# Designing a minibinder for a Spirosoma immunity protein

The target, an Immunity protein 40 domain-containing protein from Spirosoma: MRTLAAKLGHLRKKIEEERGEFTLFTFVLPEDTIAWDLLVAAKWIDDDRTVALRYLVEEVQKVVTKEELLAISGILLLDSNELYSPGAIGSETGWEENNIEFYGRHVPKVYVFKAPIEDFQIAASR

The starting binder, 63 residues long: MRIRALFVSLEALERRYGRRLTKEEAAEIARELAEEVEEEDVVEVWLTVDGGPPEIVEVRVNR

A model of the two together, with the target as the first chain:
Amino acid sequence: MRTLAAKLGHLRKKIEEERGEFTLFTFVLPEDTIAWDLLVAAKWIDDDRTVALRYLVEEVQKVVTKEELLAISGILLLDSNELYSPGAIGSETGWEENNIEFYGRHVPKVYVFKAPIEDFQIAASR
Amino acid sequence: MRIRALFVSLEALERRYGRRLTKEEAAEIARELAEEVEEEDVVEVWLTVDGGPPEIVEVRVNR
Repeated sequence: MRTLAAKLGHLRKKIEEERGEFTLFTFVLPEDTIAWDLLVAAKWIDDDRTVALRYLVEEVQKVVTKEELLAISGILLLDSNELYSPGAIGSETGWEENNIEFYGRHVPKVYVFKAPIEDFQIAASR
Repeated sequence: MRIRALFVSLEALERRYGRRLTKEEAAEIARELAEEVEEEDVVEVWLTVDGGPPEIVEVRVNR
């Protein structure tokens, strides 16, 4: 899983150079599942979410193996206007957190590449 | 507004159900799985076959 997270971290940087900055880019394992969701938000995504989502699917498919794709259950676009962002946290290769509340869900594990500081502080208060 | 791309693999479904599936059977199962997704406003269902390019087989609007 760490290898896949590193690939997604490199992809995040590439996409930011090509399209624009993300407000949220995290790789999340939902409770009671074995497959991961990629949670994403950006102002450039909000301009046309359907087009952006298809672009992201194509970009993820290009960088992951067939087996790694089986570990991903999907991509979730959040509305960047719902995210408050006075600053951002995360790491290029994804800093790992465990057993937190994240965007309305209990999450046994998450890799944080970029997230609003305020939203993460709520999750990390435990 | 929240939108989810739900990834479904024919091969993963075959492992889950223990039998071979046609592309049409897998698409029907994928659409049923999308009906269970209620948190997001829109669900796009993407099906892959043998590691080929994913294609949309359903767009469901919940809200």

The site centered on the target's Gly74–Leu78 strand and a neighboring helix bearing Leu53, Arg54 and Val57. The binder's first strand paired with that target strand through backbone hydrogen bonds, while its second met the helix. All structures and outcomes here were computed, and experiments might tell a different story. Each round made swaps in the incumbent, the best binder up to that point.

## 1. I3M, D50G and I56L

With I3M, D50G and I56L, predicted binding was stronger, and the variant became the incumbent. The binder's Ile3 had rested on the target's Arg49. Met3 kept that contact and the strand pairing, and also reached the target's Thr50, Leu53 and Leu77. Binder positions 50 and 56 loosened their contacts, while Pro54 gained the target's Val57 and Leu69. Methionine's flexible reach plausibly helped, though it was not tested alone.

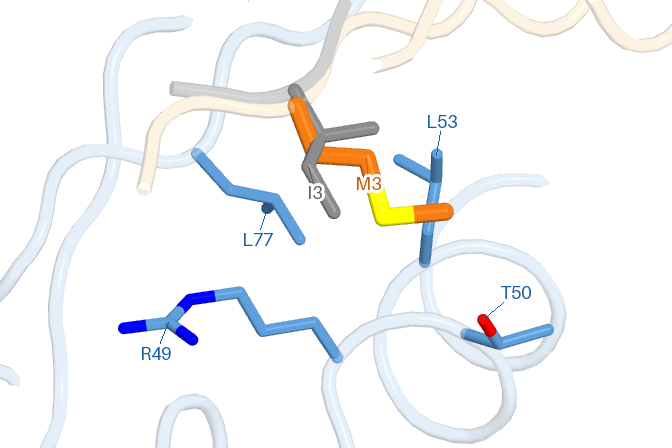
I3M beside the target's Arg49, Thr50, Leu53 and Leu77, with the old side chain gray, the new one orange and target residues blue. These views use one predicted model apiece and draw its polar contacts as dashes; the discussion ignores those that don't recur across predictions.

## 2. R2K, R4W and G51L

The combination of R2K, R4W and G51L was predicted to be severely damaging. No reliable pose emerged. In the incumbent's first strand, Arg2 and Arg4 formed salt bridges with the target's Glu82 and Asp37, respectively. Tryptophan could not replace the latter, which may have mattered.

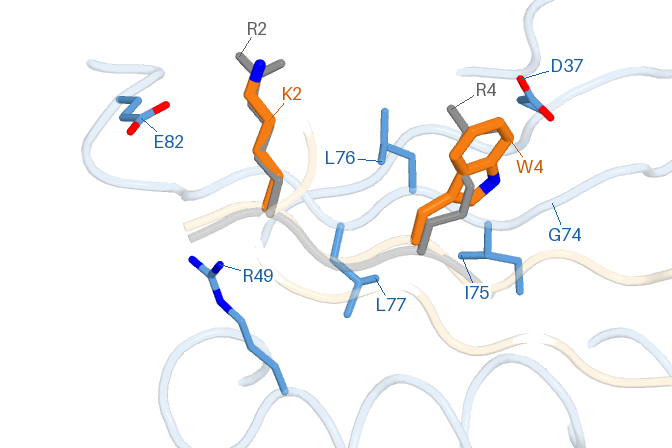
R4W and R2K, with target residues including Asp37, Leu76 and Glu82.

## 3. R2Y, F7T and E40Y

A variant carrying R2Y, F7T and E40Y underperformed badly in silico, and could not be placed with confidence. The binder's Phe7 had nestled among the target's Val57, Leu69 and Ile72–Ile75. Small, polar threonine would probably leave that largely hydrophobic pocket underfilled, while tyrosine removed the charge at binder position 2.

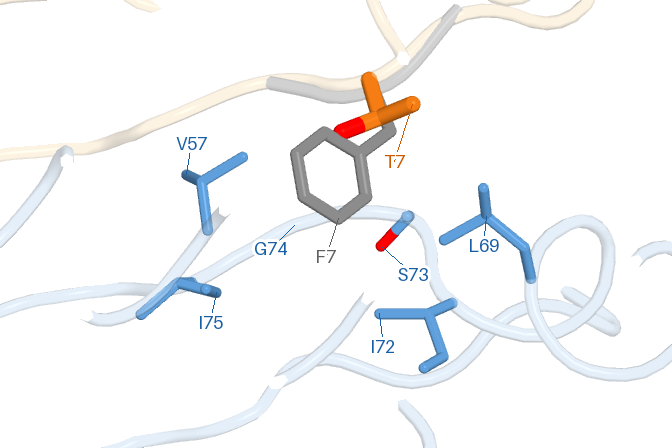
F7T laid onto the earlier pose, with the target's Val57, Leu69, Ile72 and Ile75.

## 4. M1S, R31K and E35R

Together, M1S, R31K and E35R were predicted to be tolerated, with no clear gain, so the incumbent stayed. The binder's Met1 had made backbone hydrogen bonds to the target's Arg49 and Asp79, whereas Ser1 only grazed them, suggesting those bonds were dispensable. The other swaps lay in the binder's second helix, without lasting target contact.

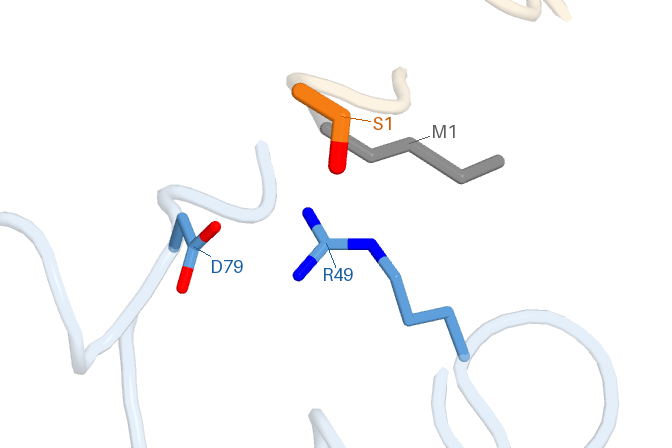
M1S near the target's Arg49 and Asp79.

## 5. R4Q, A5F and R15K

R4Q, A5F and R15K gave a far poorer predicted binder. Its pose was uncertain. The binder's Ala5 had sat against the target's Leu53 while its backbone bonded to Ile75, and a phenyl ring may not fit there. Glutamine also removed the charge that binder Arg4 offered the target's Asp37.

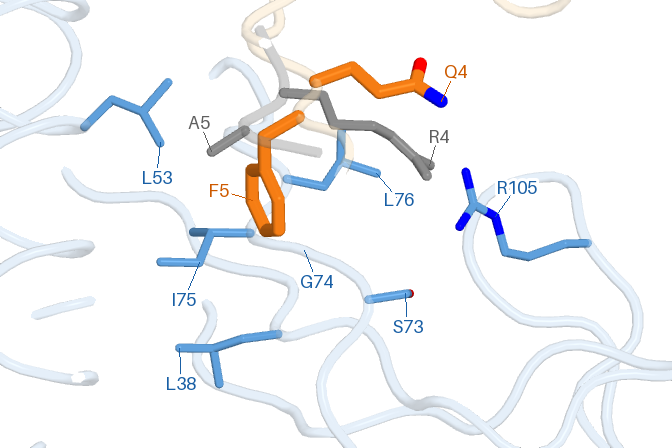
A5F and R4Q laid onto the earlier pose, with target residues including Leu53, Ile75 and Leu76.

## 6. M3E, R4Y and E44Y

Predicted binding was weaker with M3E, R4Y and E44Y. The binder's Glu3 gained a salt bridge to the target's Arg49 but gave up Thr50 and Leu53. Its Tyr4 hydrogen-bonded to the target's Asp37 and Ser73, and its Tyr44 to Thr50, at the cost of the salt bridges to Asp37 and Arg54. The new polar contacts apparently did not repay the lost packing and charge pairs.

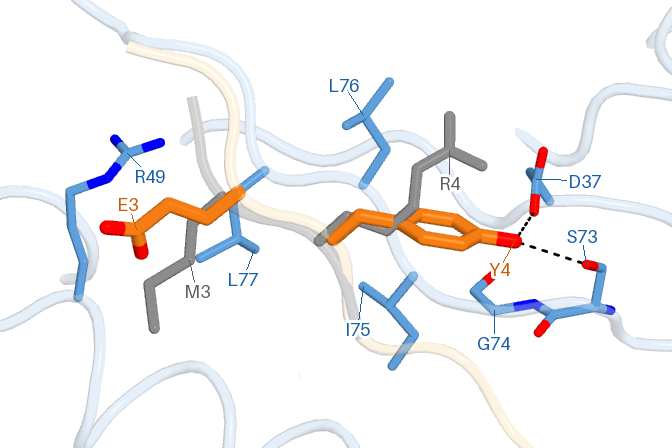
R4Y and M3E, with target residues including Asp37, Arg49, Ser73 and Leu77.

## 7. M3I, A27I and R60L

Combining M3I, A27I and R60L was predicted to destabilize the complex. Back at binder position 3, isoleucine touched the target's Arg49, Leu53 and Leu77 but missed Thr50. This fit a preference for methionine's length, although the other swaps, both outside the interface, could have affected the binder's fold.

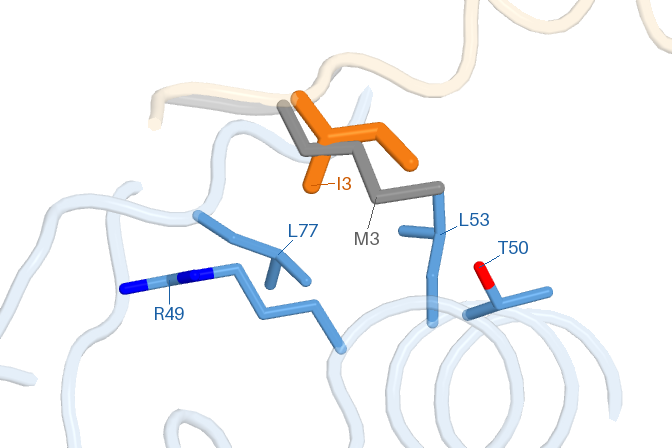
M3I beside the target's Arg49, Thr50, Leu53 and Leu77.

## 8. F7Y, G51M and P54F

With F7Y, G51M and P54F, the design fell far below the incumbent in silico. The contacts did not explain this. The binder's Tyr7 and Phe54 kept their predecessors' partners, and its Met51 added packing against the target's Lys66. Burying a hydroxyl in the hydrophobic pocket, or straining the binder's loop, might have been costly.

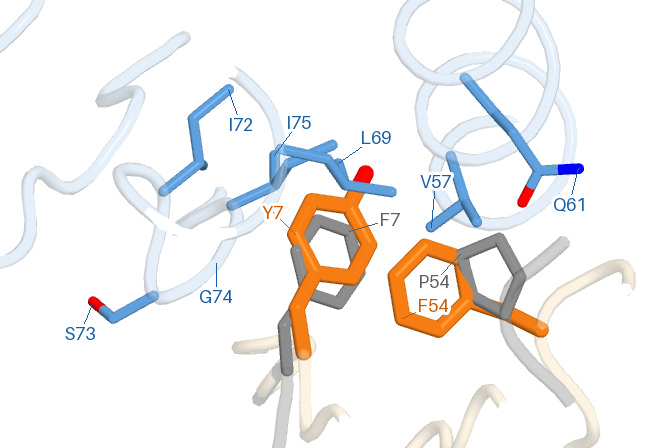
F7Y and P54F, with target residues including Val57, Gln61, Leu69 and Ile75.

## 9. E40M, E44R and G51A

E40M, E44R and G51A made predicted binding much weaker, leaving no dependable pose. The binder's Glu44, on its second strand, had lain against the target's Leu53 and paired with Arg54. Arginine would turn that attraction into repulsion, a likely contributor. The two loop positions had only brushed the target.

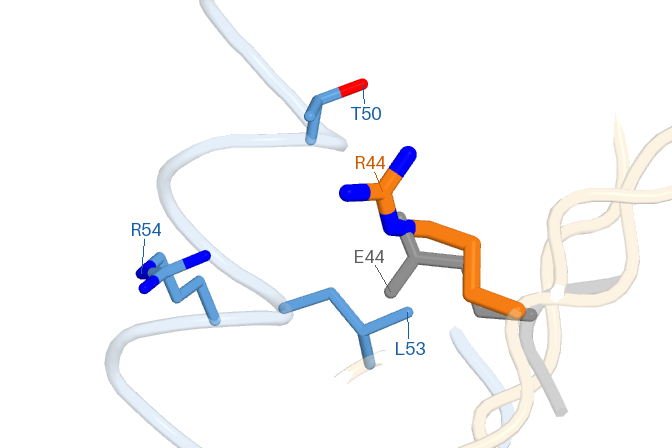
E44R near the target's Thr50, Leu53 and Arg54.

## 10. M1A, F7R and E40Q

The swaps M1A, F7R and E40Q were predicted to destabilize the complex greatly. No convincing arrangement was found. Arginine at binder position 7 would bring a charge among the target's Val57, Leu69 and Ile75, making it the chief suspect, particularly as binder position 1 had already accepted a small residue.

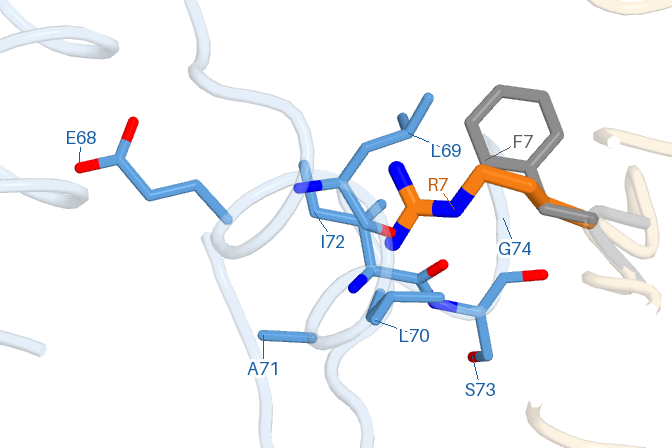
F7R laid onto the earlier pose, with target residues including Leu69, Ile72 and Ser73.

## 11. R2E, L6F and E39I

Introducing R2E, L6F and E39I produced a much poorer predicted binder. The binder's Glu2 lost arginine's packing on the target's Leu78 and its salt bridge to Glu82, which would now repel it. Binder Ile39 could not pair with the target's Arg105, and binder Phe6, like leucine, scarcely met the target's Ser73. Electrostatics offered a plausible explanation.

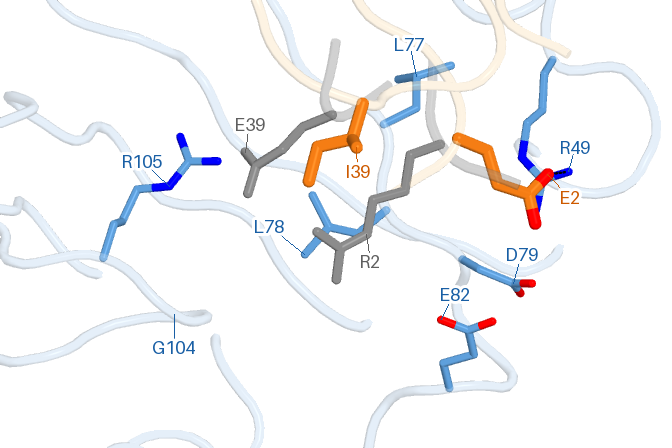
R2E and E39I, with target residues including Leu78, Glu82 and Arg105.

## 12. L6Y, F7Y and P54H

L6Y, F7Y and P54H were predicted to be highly damaging. The binder's placement became unreliable. Its Phe7 and Pro54 had both covered the target's Val57 and Leu69, so polar groups at these positions may have suited that greasy surface poorly.

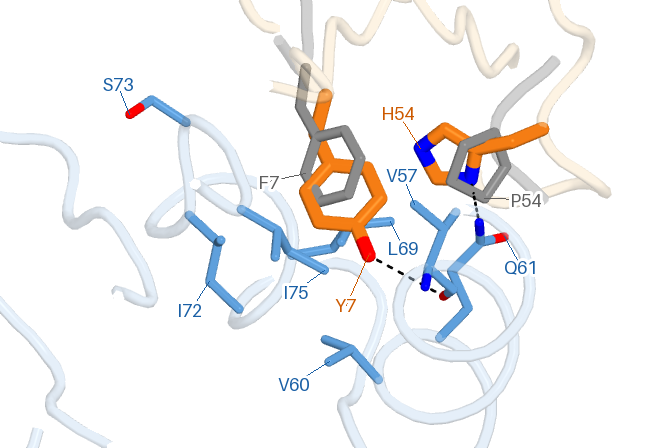
F7Y and P54H, with target residues including Val57, Gln61, Leu69 and Ile75.

## 13. F7M, W46M and G51Y

The variant with F7M, W46M and G51Y underperformed in silico. It adopted a different pose, in which binder Met7 lost the target's Leu69 and Ile72 and paired its backbone with Ile75 instead of Ser73. Binder Met46 lost tryptophan's contact with the target's Val57, while binder Tyr51 engaged Gln61, Lys66 and Leu69. The two original aromatic rings may have helped hold the strands in register.

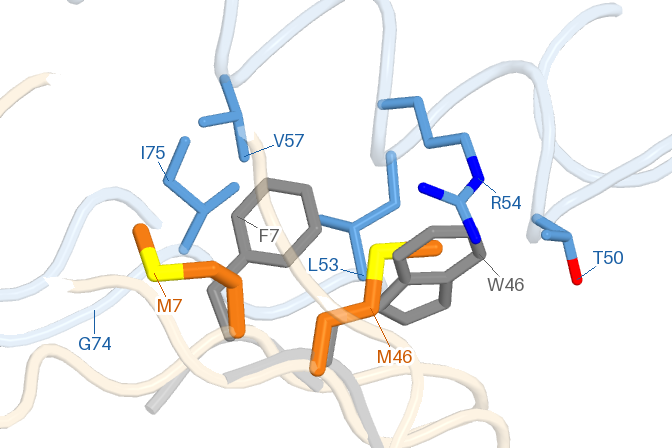
F7M and W46M, with the old binder laid onto the new pose, near the target's Leu53, Arg54, Val57 and Ile75.

## 14. R15A, E44D and G51Y

Predicted binding weakened with R15A, E44D and G51Y. The binder's Asp44 still touched the target's Leu53 but lost the salt bridge to Arg54, probably because it was too short. Binder Tyr51 leaned on the target's Lys66, while binder Pro54 lost the target's Leu69. Binder Ala15 gave up only a faint contact.

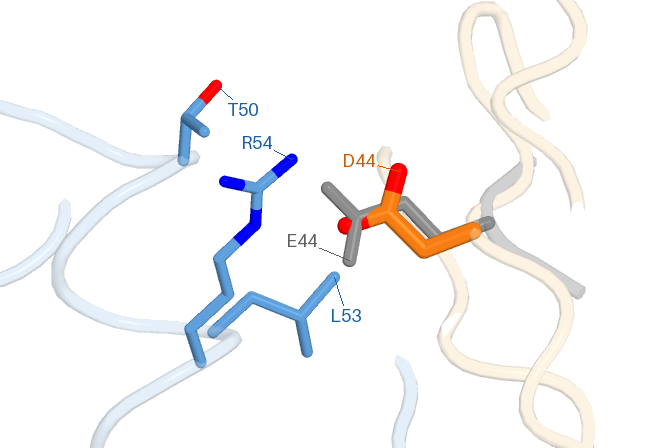
E44D near the target's Thr50, Leu53 and Arg54.

## 15. M1S, V37F and P54L

With M1S, V37F and P54L, predicted binding was much stronger, and this variant became the incumbent. The binder's Leu54 kept proline's packing on the target's Gln61 and Leu69, lost Val57, and added a backbone hydrogen bond to Gln61. Unlike proline, leucine has an amide hydrogen to donate, which may explain that bond.

Binder Ser1 hydrogen-bonded to the target's Arg49, binder Phe37 made no lasting contact, and binder Glu39 lost its bridge to the target's Arg105. Since M1S had appeared in a neutral round, P54L seemed the likeliest contributor, but an indirect effect of V37F remained possible.

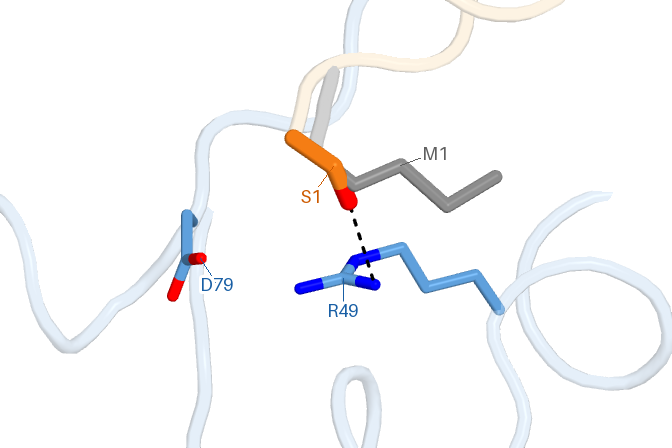
M1S beside the target's Arg49 and Asp79.

## 16. E11D, V42E and T48Q

E11D, V42E and T48Q yielded a poorer predicted binder than the new incumbent. Binder Asp11 stayed clear of the target, while binder Glu42 and Gln48 only skimmed it, near Thr50 and Leu69, respectively. These contacts offered little explanation, though both strand swaps removed β-branched residues, which generally favor sheets.

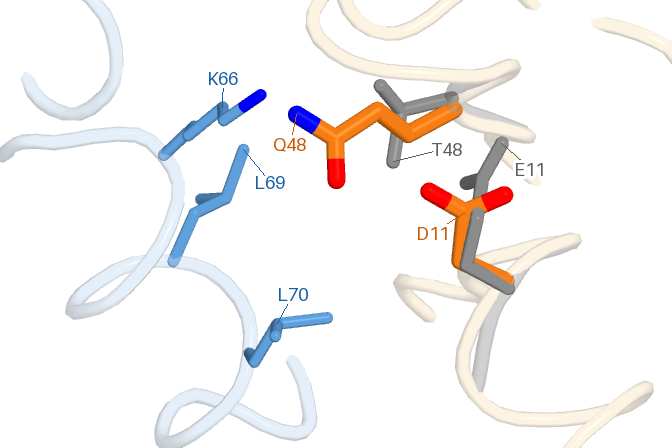
T48Q and E11D, with the target's Lys66, Leu69 and Leu70.

## 17. R2K, A5Y and W46Y

R2K, A5Y and W46Y underperformed by a wide margin in silico. No trustworthy pose was obtained. As in round 5, a ring replacing the binder's Ala5 may have crowded the target's Leu53. The other swaps shortened binder side chains that had rested on the target's Leu78, Arg54 and Val57.

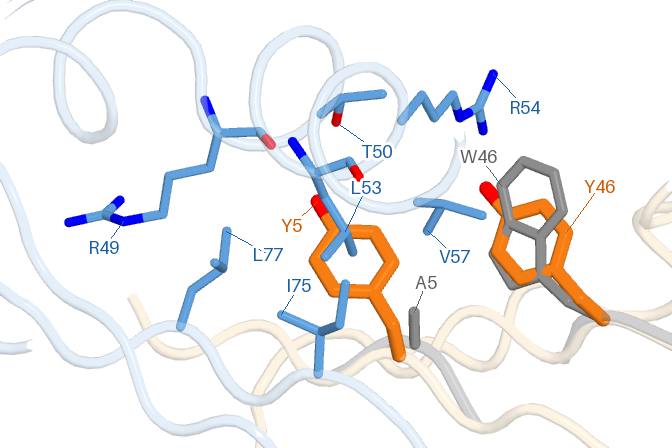
A5Y and W46Y laid onto the earlier pose, with target residues including Leu53, Arg54, Val57 and Ile75.

## The resulting design

The best design came from round 15 and carried M1S, I3M, V37F, D50G, P54L and I56L. It far outperformed the start in silico, and its interface was modelled with confidence.

Its sequence: SRMRALFVSLEALERRYGRRLTKEEAAEIARELAEEFEEEDVVEVWLTVGGGPLELVEVRVNR

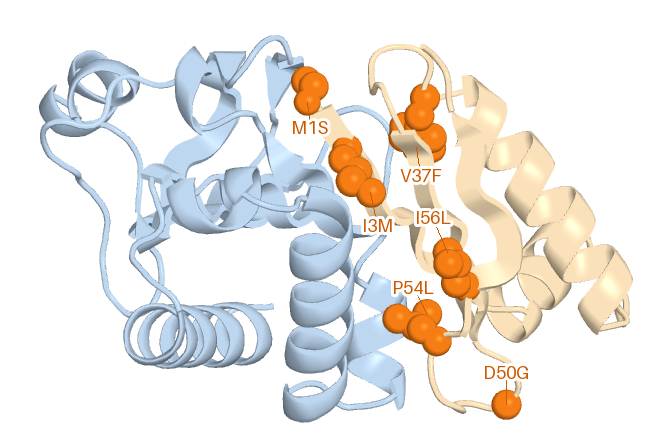
The final complex, with the target pale blue, the binder pale orange and side chains that differ from the start as orange spheres.

## What this target wants

Because swaps came in groups, each preference is an inference. The predictions favored a binder strand paired with the target's Ser73, Ile75 and Leu77. Along the binder, that meant a long hydrophobic residue at 3, a small one at 5 and phenylalanine at 7, with arginines at 2 and 4 against the target's Leu78 and Asp37.

Against the target's helix, they favored the binder's Glu44, long enough to reach Arg54, and its Trp46, covering Val57. The binder's loop fared best with glycine at 51 and with leucine at 54, beside the target's Gln61 and Leu69.

The predictions argued against rings at binder position 5, polar or charged groups at 7, charge reversals at 2 and 44, and trading the salt bridges at 4 and 44 for additional hydrogen bonds.